The target is cytochrome c from an unclassified Oceanobacter, possibly a single domain of the protein.

Target sequence: MKHLIVLFLLAASAATYAEHPAVEQRQQLFEEIEEQTDYLEQSVDDEHWSEVETTALKLDQQVQRLLTLFPPESSGEGRSRKAVWRHWDAFERDMMSWQMAYRDIAAAAVAEVSNEDALDQITSACRSCHRKYRSLW

Starting nanobody (VHH), numbered sequentially along the chain: QVQLVESGGGLVQAGGTLKLSCAASGSISSFNLMAWYRQAPGKQRELVASIFSGGRTIYADSVKGRFTISKDNAENTLYLRMNSLKPEDTAVYYCKAVRLDSDYLDAYWGQGTQVTVSS

This is the structural model for those sequences.
């Protein structure tokens, strides 16, 4: 009876060393967002307004999903800086502001104009995300 | 589902002033963008001015310094004040509103108001 309890404790300990699945997912999604943002900026320069609208709405959804890929259990894993979780309210606010800039670009595309303020905000957000989350991966 | 109704068009002499209104059937505070377009006879419809939810405005080069777009969220109305009117401003003026609804940007159009500028 007492010897079976030891085997359960060893199995539980092995499970705690696995990298959280969200780590790879957020890295992959960040790379996709970067690529799609470059495409968005080119589409604005080319005045391809239908492509601007479609791409910006996709990016809005991708940023929304990215925000769900930072569960507390993954803190400190995959070279993400712990400051993200320590300052979660600021991080969440910045991500939502980033998401809103994509929405403003999409609305501008329906009017066939460029929103220079939203484009500048996107460029700044991409640089900030690179510095914050690409530390050593 | 949102209805837009333009008013305030009419006949005016060159150099005159006119104020257009676009009344919405619902709250305009939810729109990401509202805009005025115009279409002259035999020409394509063109953007005149737009206003974003954050207050940023954009004007066509042909109207900069003469026209002013504004909105009143309490009255659910978009405005276009047109000063120093020219015969070239003669057109049907349309109101447009754009809102993100789930995964789509919905666009709503008014039916237009005629502006005629005589020389």
């Amino acid at each position: 009876m007492k010897h079976l309890i030891v085997l359960f404790l060893l199995a539980a300990s092995a499970a705690t060393y696995a990298e959280h699945p969200a780590v790879e997912q957020r890295q992959q999604l960040f790379e996709e967002i970067e690529e799609q943002t470059d495409y968005l900026e080119q589409s604005v320069d080319d005045e391809h307004w239908s492509e601007v609208e479609t791409t910006a709405l996709k990016l809005d959804q991708q940023v929304q999903r990215l925000l769900t890929l930072f569960p507390p259990e993954s803190s400190g894993e995959g070279r993400s800086r712990k400051a993200v979780w320590r300052h979660w309210d600021a991080f969440e606010r910045d991500m939502m502001s980033w998401q809103m800039a994509y929405r403003d670009i999409a609305a501008a595309a329906v009017a066939e104009v460029s929103n220079e303020d939203a484009l500048d905000q996107i460029t700044s957000a991409c640089r900030s995300c690179h510095r914050k989350y690409r530390s050593l991966w | 589902q949102v209805q837009l109704v333009e008013s305030g068009g009419g006949l005016v002499q060159a150099g005159g002033t006119l104020k257009l209104s676009c009344a919405a059937s619902g709250s305009i505070s939810s729109f990401n963008l509202m805009a005025w377009y115009r279409q002259a006879p035999g020409k394509q419809r063109e953007l005149v001015a737009s206003i974003f939810s954050g207050g940023r405005t954009i004007y066509a080069d042909s109207v900069k310094g003469r026209f002013t777009i504004s909105k009143d969220n309490a009255e659910n109305t978009l405005y276009l004040r047109m000063n120093s009117l020219k015969p070239e401003d003669t057109a049907v003026y349309y109101c447009k509103a754009v809102r993100l609804d789930s995964d789509y940007l919905d666009a709503y159009w008014g039916q237009g108001t005629q502006v005629t500028v005589s020389s």

Nothing was measured in the lab: all structures were computed, and each mutation's effect was judged from a score for the predicted interface.

## Variant 1: position 33

Leu33→Val, in CDR1 of the binder, made predicted binding much stronger. Leucine had rested against the target's Ala111, whereas valine met both Ala107 and Ala111. Elsewhere in the binder, Phe52 traded the target's Ala108 for Val113, Leu100 reached Leu57, and Ser102 gained a backbone hydrogen bond to Arg103. Alanines leave a helix surface fairly flat, so the shorter side chain probably let the nanobody settle closer. This variant became the template, the design on which further mutations were made.

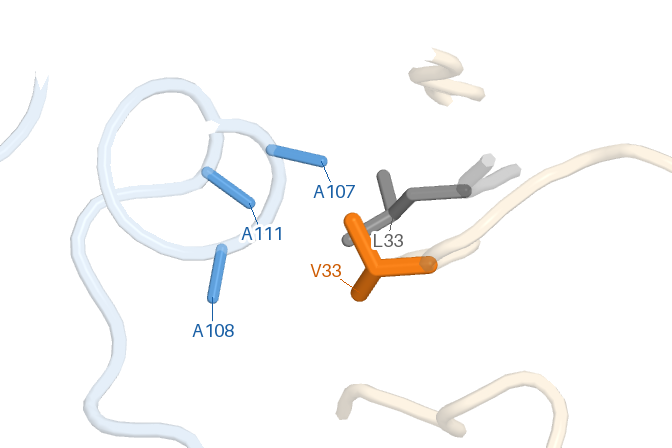
Leu33→Val beside the target's Ala107, Ala108 and Ala111, with the old side chain gray, the new one orange and target residues blue. Throughout, dashed lines are the polar contacts of just the one model drawn; the text counts only contacts that most of the models share.

## Variant 2: position 98

Val98→Pro, in CDR3, was predicted to be highly deleterious. Valine had made nonpolar contact with the target's Ala107 and Val110. With proline, the nanobody could not be placed reliably, so the new contacts were unknown. Proline restricts the backbone and lacks an amide hydrogen, which may have distorted the base of the loop. Val98 stayed.

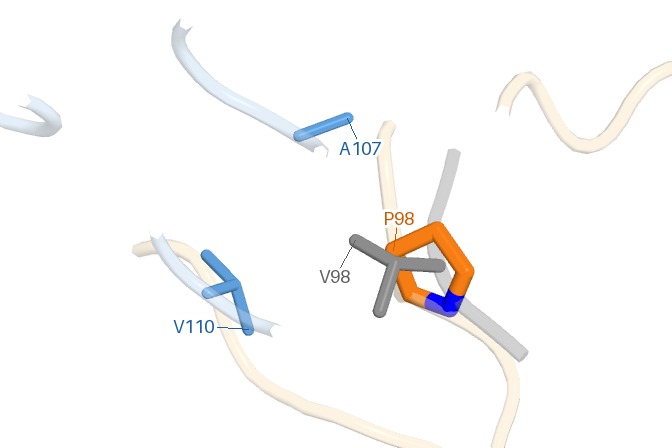
Val98→Pro, overlaid on the template's pose, with the target's Ala107 and Val110.

## Variant 3: position 32

With Asn32→Glu in CDR1, the modelled interaction got much weaker. Asparagine had hydrogen-bonded to the target's Asp104 and lain against Ala107, while the glutamate variant had no dependable binding pose. Replacing a hydrogen-bond donor with a negative charge beside an aspartate was a likely source of repulsion. The template kept Asn32.

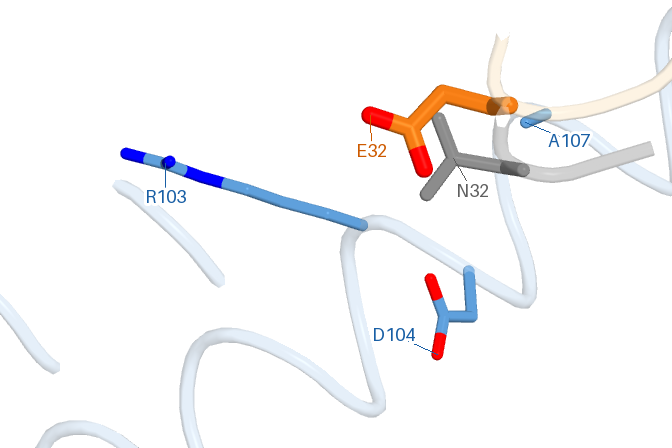
Asn32→Glu near the target's Arg103, Asp104 and Ala107.

## Variant 4: position 102

Ser102→Thr, in CDR3, was predicted to be neutral. Serine had formed a backbone hydrogen bond with the target's Arg103, which threonine only grazed. That bond therefore seemed to contribute little on its own. The mutation was not carried forward.

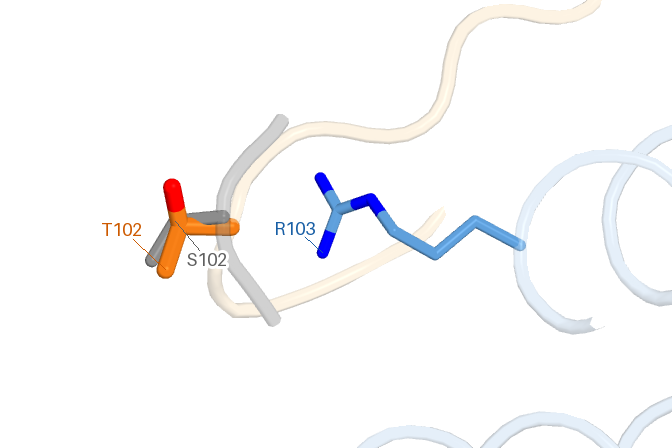
Ser102→Thr next to the target's Arg103.

## Variant 5: positions 52 and 101

Phe52→His in CDR2, together with Asp101→Asn in CDR3, gave a variant that was far inferior by the score. Phenylalanine had lain against the target's Val113 and Asn115, in the loop that follows the alanine-rich helix. Histidine met Ala108 instead, and the binder's Ser102 lost its backbone bond to the target's Arg103. Position 101 had no lasting contact with either side chain. The more polar ring at 52 was the likelier cause, though this pair alone could not establish that. Neither mutation was kept.

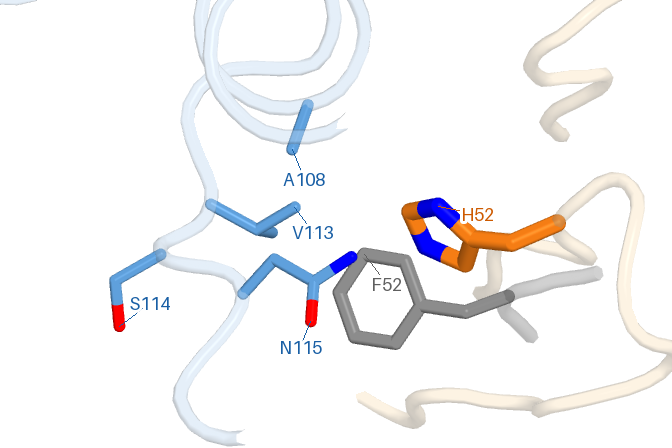
Phe52→His among the target's Ala108, Val113, Ser114 and Asn115.

## Variant 6: positions 101 and 102

Combining Asp101→Trp and Ser102→Gln in CDR3 left predicted binding about the same. Like aspartate, tryptophan found no consistent partner on the target. Glutamine preserved the backbone hydrogen bond to the target's Arg103, which requires no particular side chain. Both side chains probably had room to point toward solvent. The template was unchanged.

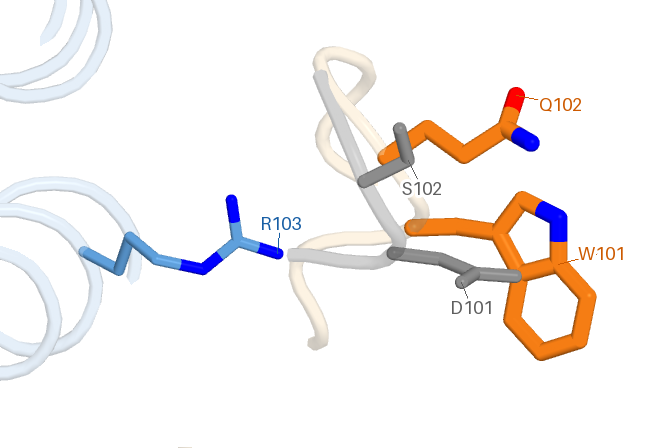
Asp101→Trp and Ser102→Gln with the target's Arg103.

## Variant 7: position 52

Phe52→His on its own was predicted to be harmful, though less so than the pair in variant 5. This CDR2 position again exchanged the target's Val113 and Asn115 for Ala108. The binder's Ser53 gained a hydrogen bond to Asp104, but its Leu100 lost Leu57 and its Ser102 lost the bond to Arg103. A smaller, more polar ring apparently covered the target's loop less well, and the new hydrogen bond did not compensate. Phe52 was retained.

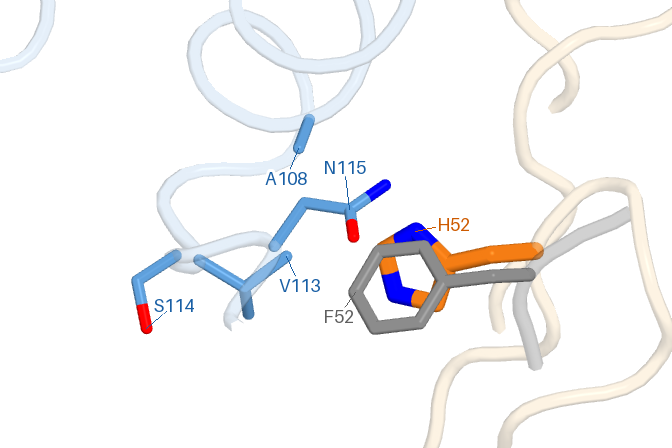
Phe52→His as a single mutation, with the target's Ala108, Val113, Ser114 and Asn115.

## Variant 8: positions 54 and 58

The CDR2 pair Gly54→Asn and Ile58→Val made the modelled interaction stronger. Glycine had made no persistent contact, whereas asparagine hydrogen-bonded to the target's Asp117. Isoleucine had only brushed the target's Val113 and Ser114, and the shorter valine sat properly against Val113. An amide donor suits a carboxylate, and two valines make a good nonpolar pair, so either mutation or both could have been responsible. Both entered the template.

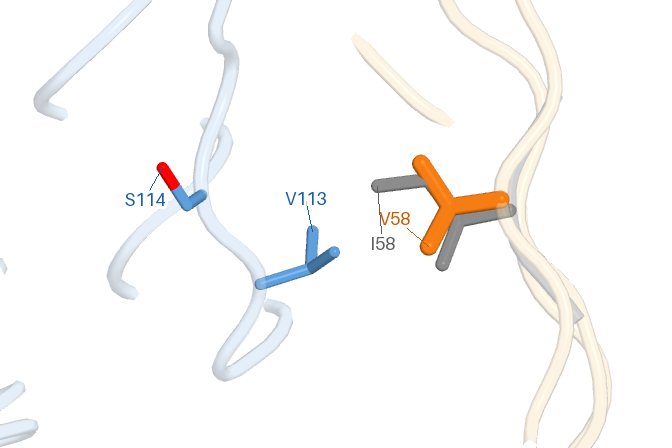
Ile58→Val beside the target's Val113 and Ser114.

## Variant 9: position 50

Predicted binding was weaker with Ser50→Tyr in CDR2. Serine had been at the edge of contact with the target's Val113. Tyrosine pressed against that residue, and the binder's Arg56 gained contact with Asp117. However, the binder's Val58 lost Val113 and its Val33 lost Ala111. The bulky ring seemed to win its contact by displacing neighbours that already fitted well. Ser50 remained.

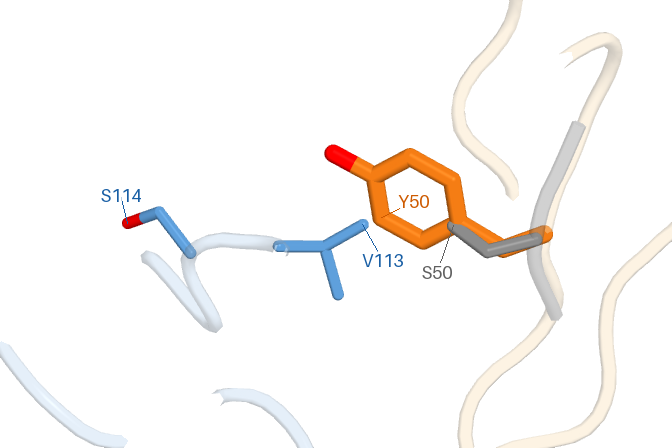
Ser50→Tyr near the target's Val113 and Ser114.

## Variant 10: position 100

Leu100→Glu, in CDR3, was inferior to the template by the score. Leucine had touched the target's Leu57 and Arg103. Glutamate stayed against Arg103 and formed a salt bridge with it, but gave up Leu57, and the binder's Ser102 lost its backbone bond to Arg103. The ion pair probably did not repay the cost of putting a charge in a partly nonpolar site, close to the target's Asp60. The mutation was dropped.

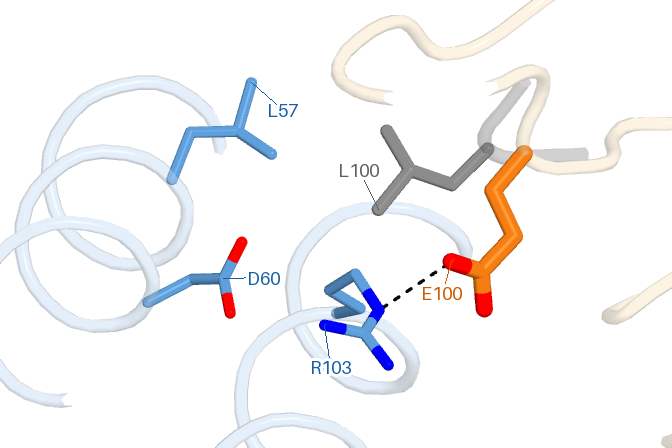
Leu100→Glu with the target's Leu57, Asp60 and Arg103.

## Variant 11: positions 50 and 98

Ser50→Asn in CDR2 and Val98→Tyr in CDR3 together made predicted binding far weaker. In the template, Ser50 had skimmed the target's Val113, and Val98 had sat against Ala107 and Val110. The variant's pose was too uncertain for contacts to be read. Tyrosine may have been too large for the space against the helix, but neither mutation was tested alone, and asparagine could have contributed. Both were discarded.

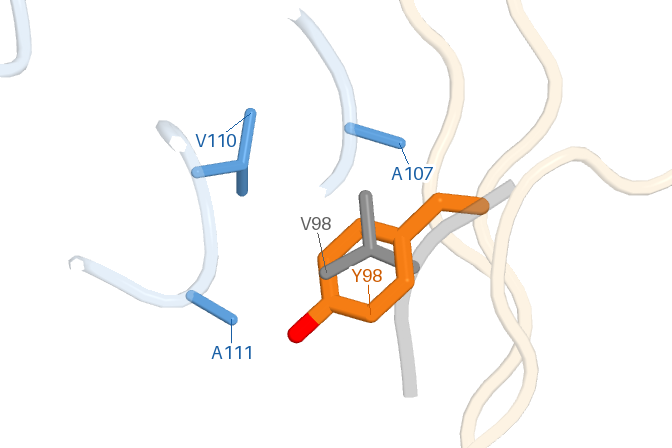
Val98→Tyr with the target's Ala107, Val110 and Ala111.

## Variant 12: position 101

Asp101→Asn alone was predicted to be harmless, with no real gain either. Neither side chain at this CDR3 position engaged the target consistently, so the charge seemed unimportant in this template. That pointed to histidine as the main problem in variant 5, although the contacts did not explain why that pair fared worse than histidine alone. Asp101 stayed.

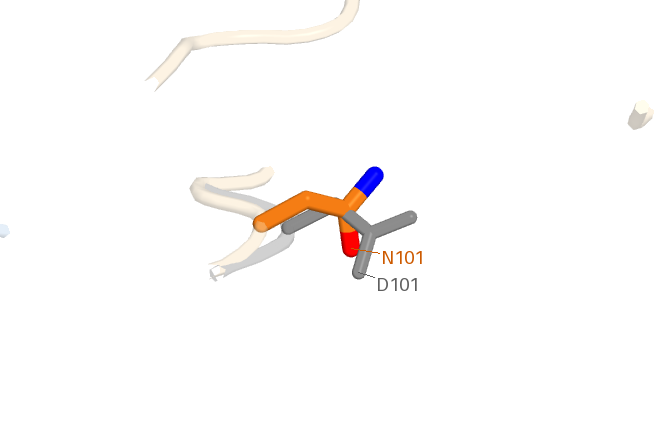
Asp101→Asn, with no target residue near enough to be drawn.

## Variant 13: position 105

The modelled interaction got weaker with Leu105→Gln in CDR3. Leucine had spanned two target helices, touching Glu53 and Leu57 on one and Ala106, Ala107 and Val110 on the other. Glutamine kept only a faint contact with Glu53. The binder's Leu100 shifted from Arg103 to Ala106 and Ala107, and its Ser102 lost the bond to Arg103. A polar amide was presumably a poor match for this largely hydrophobic patch. The template kept Leu105.

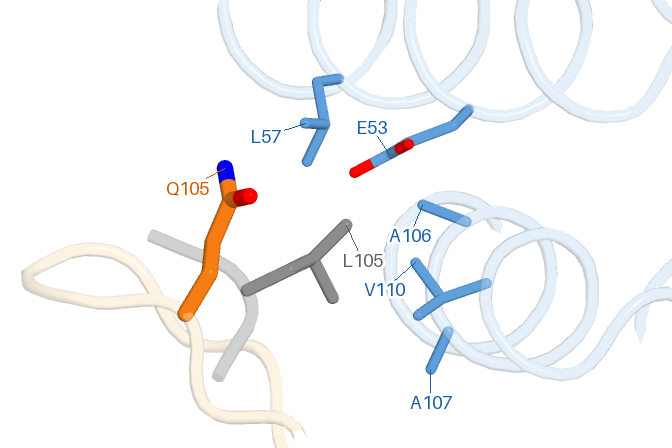
Leu105→Gln with the target's Glu53, Leu57, Ala106, Ala107 and Val110.

## Variant 14: position 100

Leu100→Val, in CDR3, was predicted to be beneficial. Where leucine had touched the target's Leu57 and Arg103, valine lay against Arg103, Ala106 and Ala107. The binder's Asp101 now formed a salt bridge with Arg103, and the backbone hydrogen bond of its Ser102 moved from Arg103 to Gln61. As at position 33, a compact nonpolar side chain seemed to fit the alanine-rich surface better. Since glutamate had also given up Leu57, staying hydrophobic was probably part of the difference. This variant became the template.

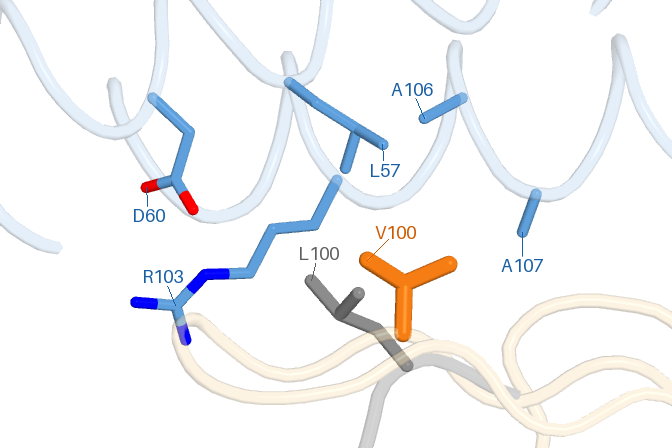
Leu100→Val with the target's Leu57, Asp60, Arg103, Ala106 and Ala107.

## Variant 15: position 52

Phe52→Leu, in CDR2, proved far inferior by the score. In this template phenylalanine had covered the target's Ala108, Val113 and Asn115, of which leucine reached only Asn115. The binder's framework residue Leu47 also lost Val113, its Val100 lost Ala106, and its Asp101 lost the salt bridge to Arg103. Hydrophobicity alone was apparently not enough, and the broad, flat ring may have steadied the whole pose. Phe52 was kept.

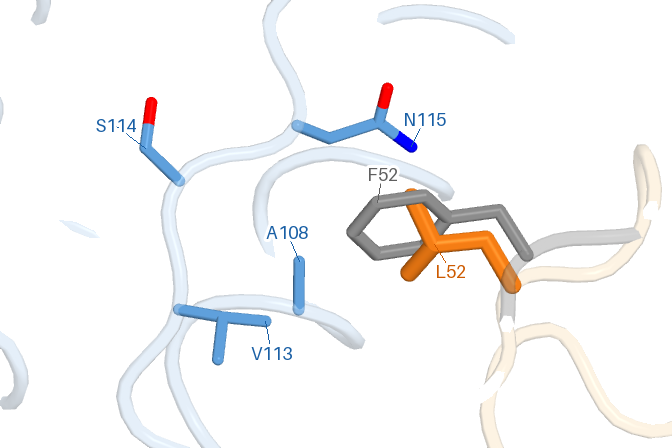
Phe52→Leu among the target's Ala108, Val113, Ser114 and Asn115.

## Variant 16: position 52

Phe52→Arg made predicted binding much weaker. Arginine touched and hydrogen-bonded to the target's Asn115 and formed a salt bridge with Asp117, but abandoned phenylalanine's contacts with Ala108 and Val113. The binder's Asn54 lost its own bond to Asp117, its Leu47 lost Val113, and its Asp101 lost the bridge to Arg103. Like histidine and leucine, arginine failed to reach Val113, suggesting that this nonpolar contact mattered more than added polar bonds. The template was unchanged.

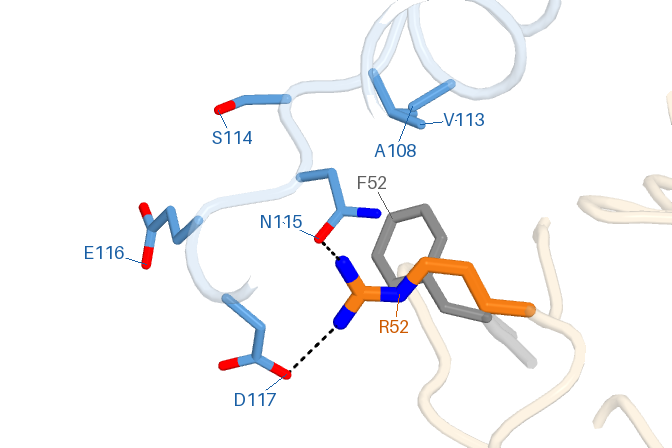
Phe52→Arg with the target's Ala108, Val113, Asn115 and Asp117.

## Variant 17: positions 32 and 101

Asn32→Lys in CDR1, paired with Asp101→Glu in CDR3, was predicted to be deleterious. Lysine kept the contact with the target's Ala107 and lay along Asp104, replacing asparagine's hydrogen bond with a salt bridge. Glutamate lost aspartate's bridge to Arg103 and found no other regular partner. The binder's Leu105 took over Ala106 and Ala107 from its Val100, and its Ser102 lost the bond to Gln61. This rearrangement of CDR3 may have outweighed the new ion pair, but the effect could not be assigned to either mutation. Neither was adopted.

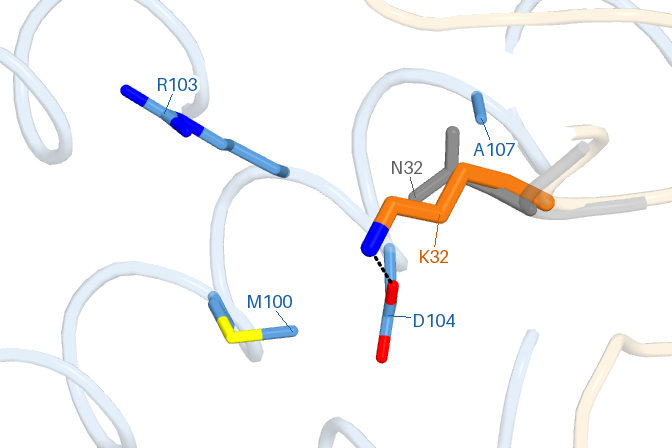
Asn32→Lys with the target's Met100, Arg103, Asp104 and Ala107.

## Final design

The best design overall was variant 14, carrying Leu33→Val, Gly54→Asn, Ile58→Val and Leu100→Val. It was far superior to the starting nanobody by the score, and its interface was predicted with confidence.

Final sequence: QVQLVESGGGLVQAGGTLKLSCAASGSISSFNVMAWYRQAPGKQRELVASIFSNGRTVYADSVKGRFTISKDNAENTLYLRMNSLKPEDTAVYYCKAVRVDSDYLDAYWGQGTQVTVSS

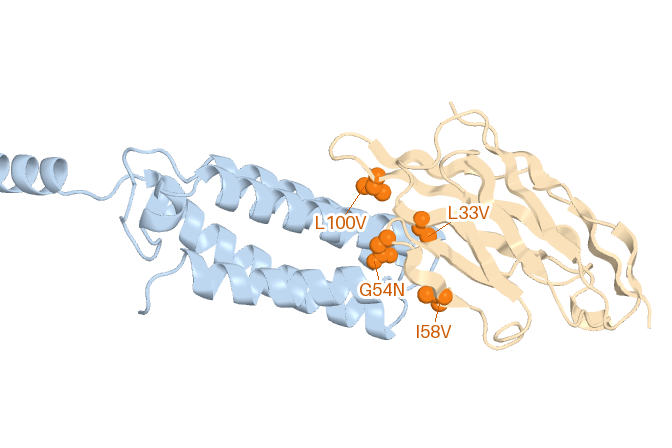
The final complex, with the target pale blue, the binder pale orange and the side chains that differ from the start as orange spheres.

## What the predictions favored

Against the target's helix from Ala106 to Ala111, the predictions favored compact hydrophobic side chains: valine at binder positions 33, 98 and 100. Leucine at 105 was preferred to glutamine, and finally lay against the target's Glu53 and Val110. The binder's Tyr37 and Lys96, never varied, hydrogen-bonded to the backbone of Ala111 and Val110, respectively.

At the target's adjoining loop, the predictions favored phenylalanine at binder position 52 over every replacement tried. It surrounded the target's Val113 together with the binder's Leu47 and Val58, with a small serine at 50 leaving them room.

Polar contacts lined the edges. The binder's Asn32 paired with the target's Asp104, and its Arg56 and Asn54 with Asp117, although Asn54 was only tested alongside Val58. Binder positions 101 and 102 tolerated substitutions in earlier templates, but Asp101 may have mattered more once it bridged to the target's Arg103.

The predictions argued against proline at binder position 98, a bulky ring at 50 and possibly at 98, a negative charge facing the target's Asp104, and trading a well-fitted nonpolar side chain at 52 or 100 for a salt bridge.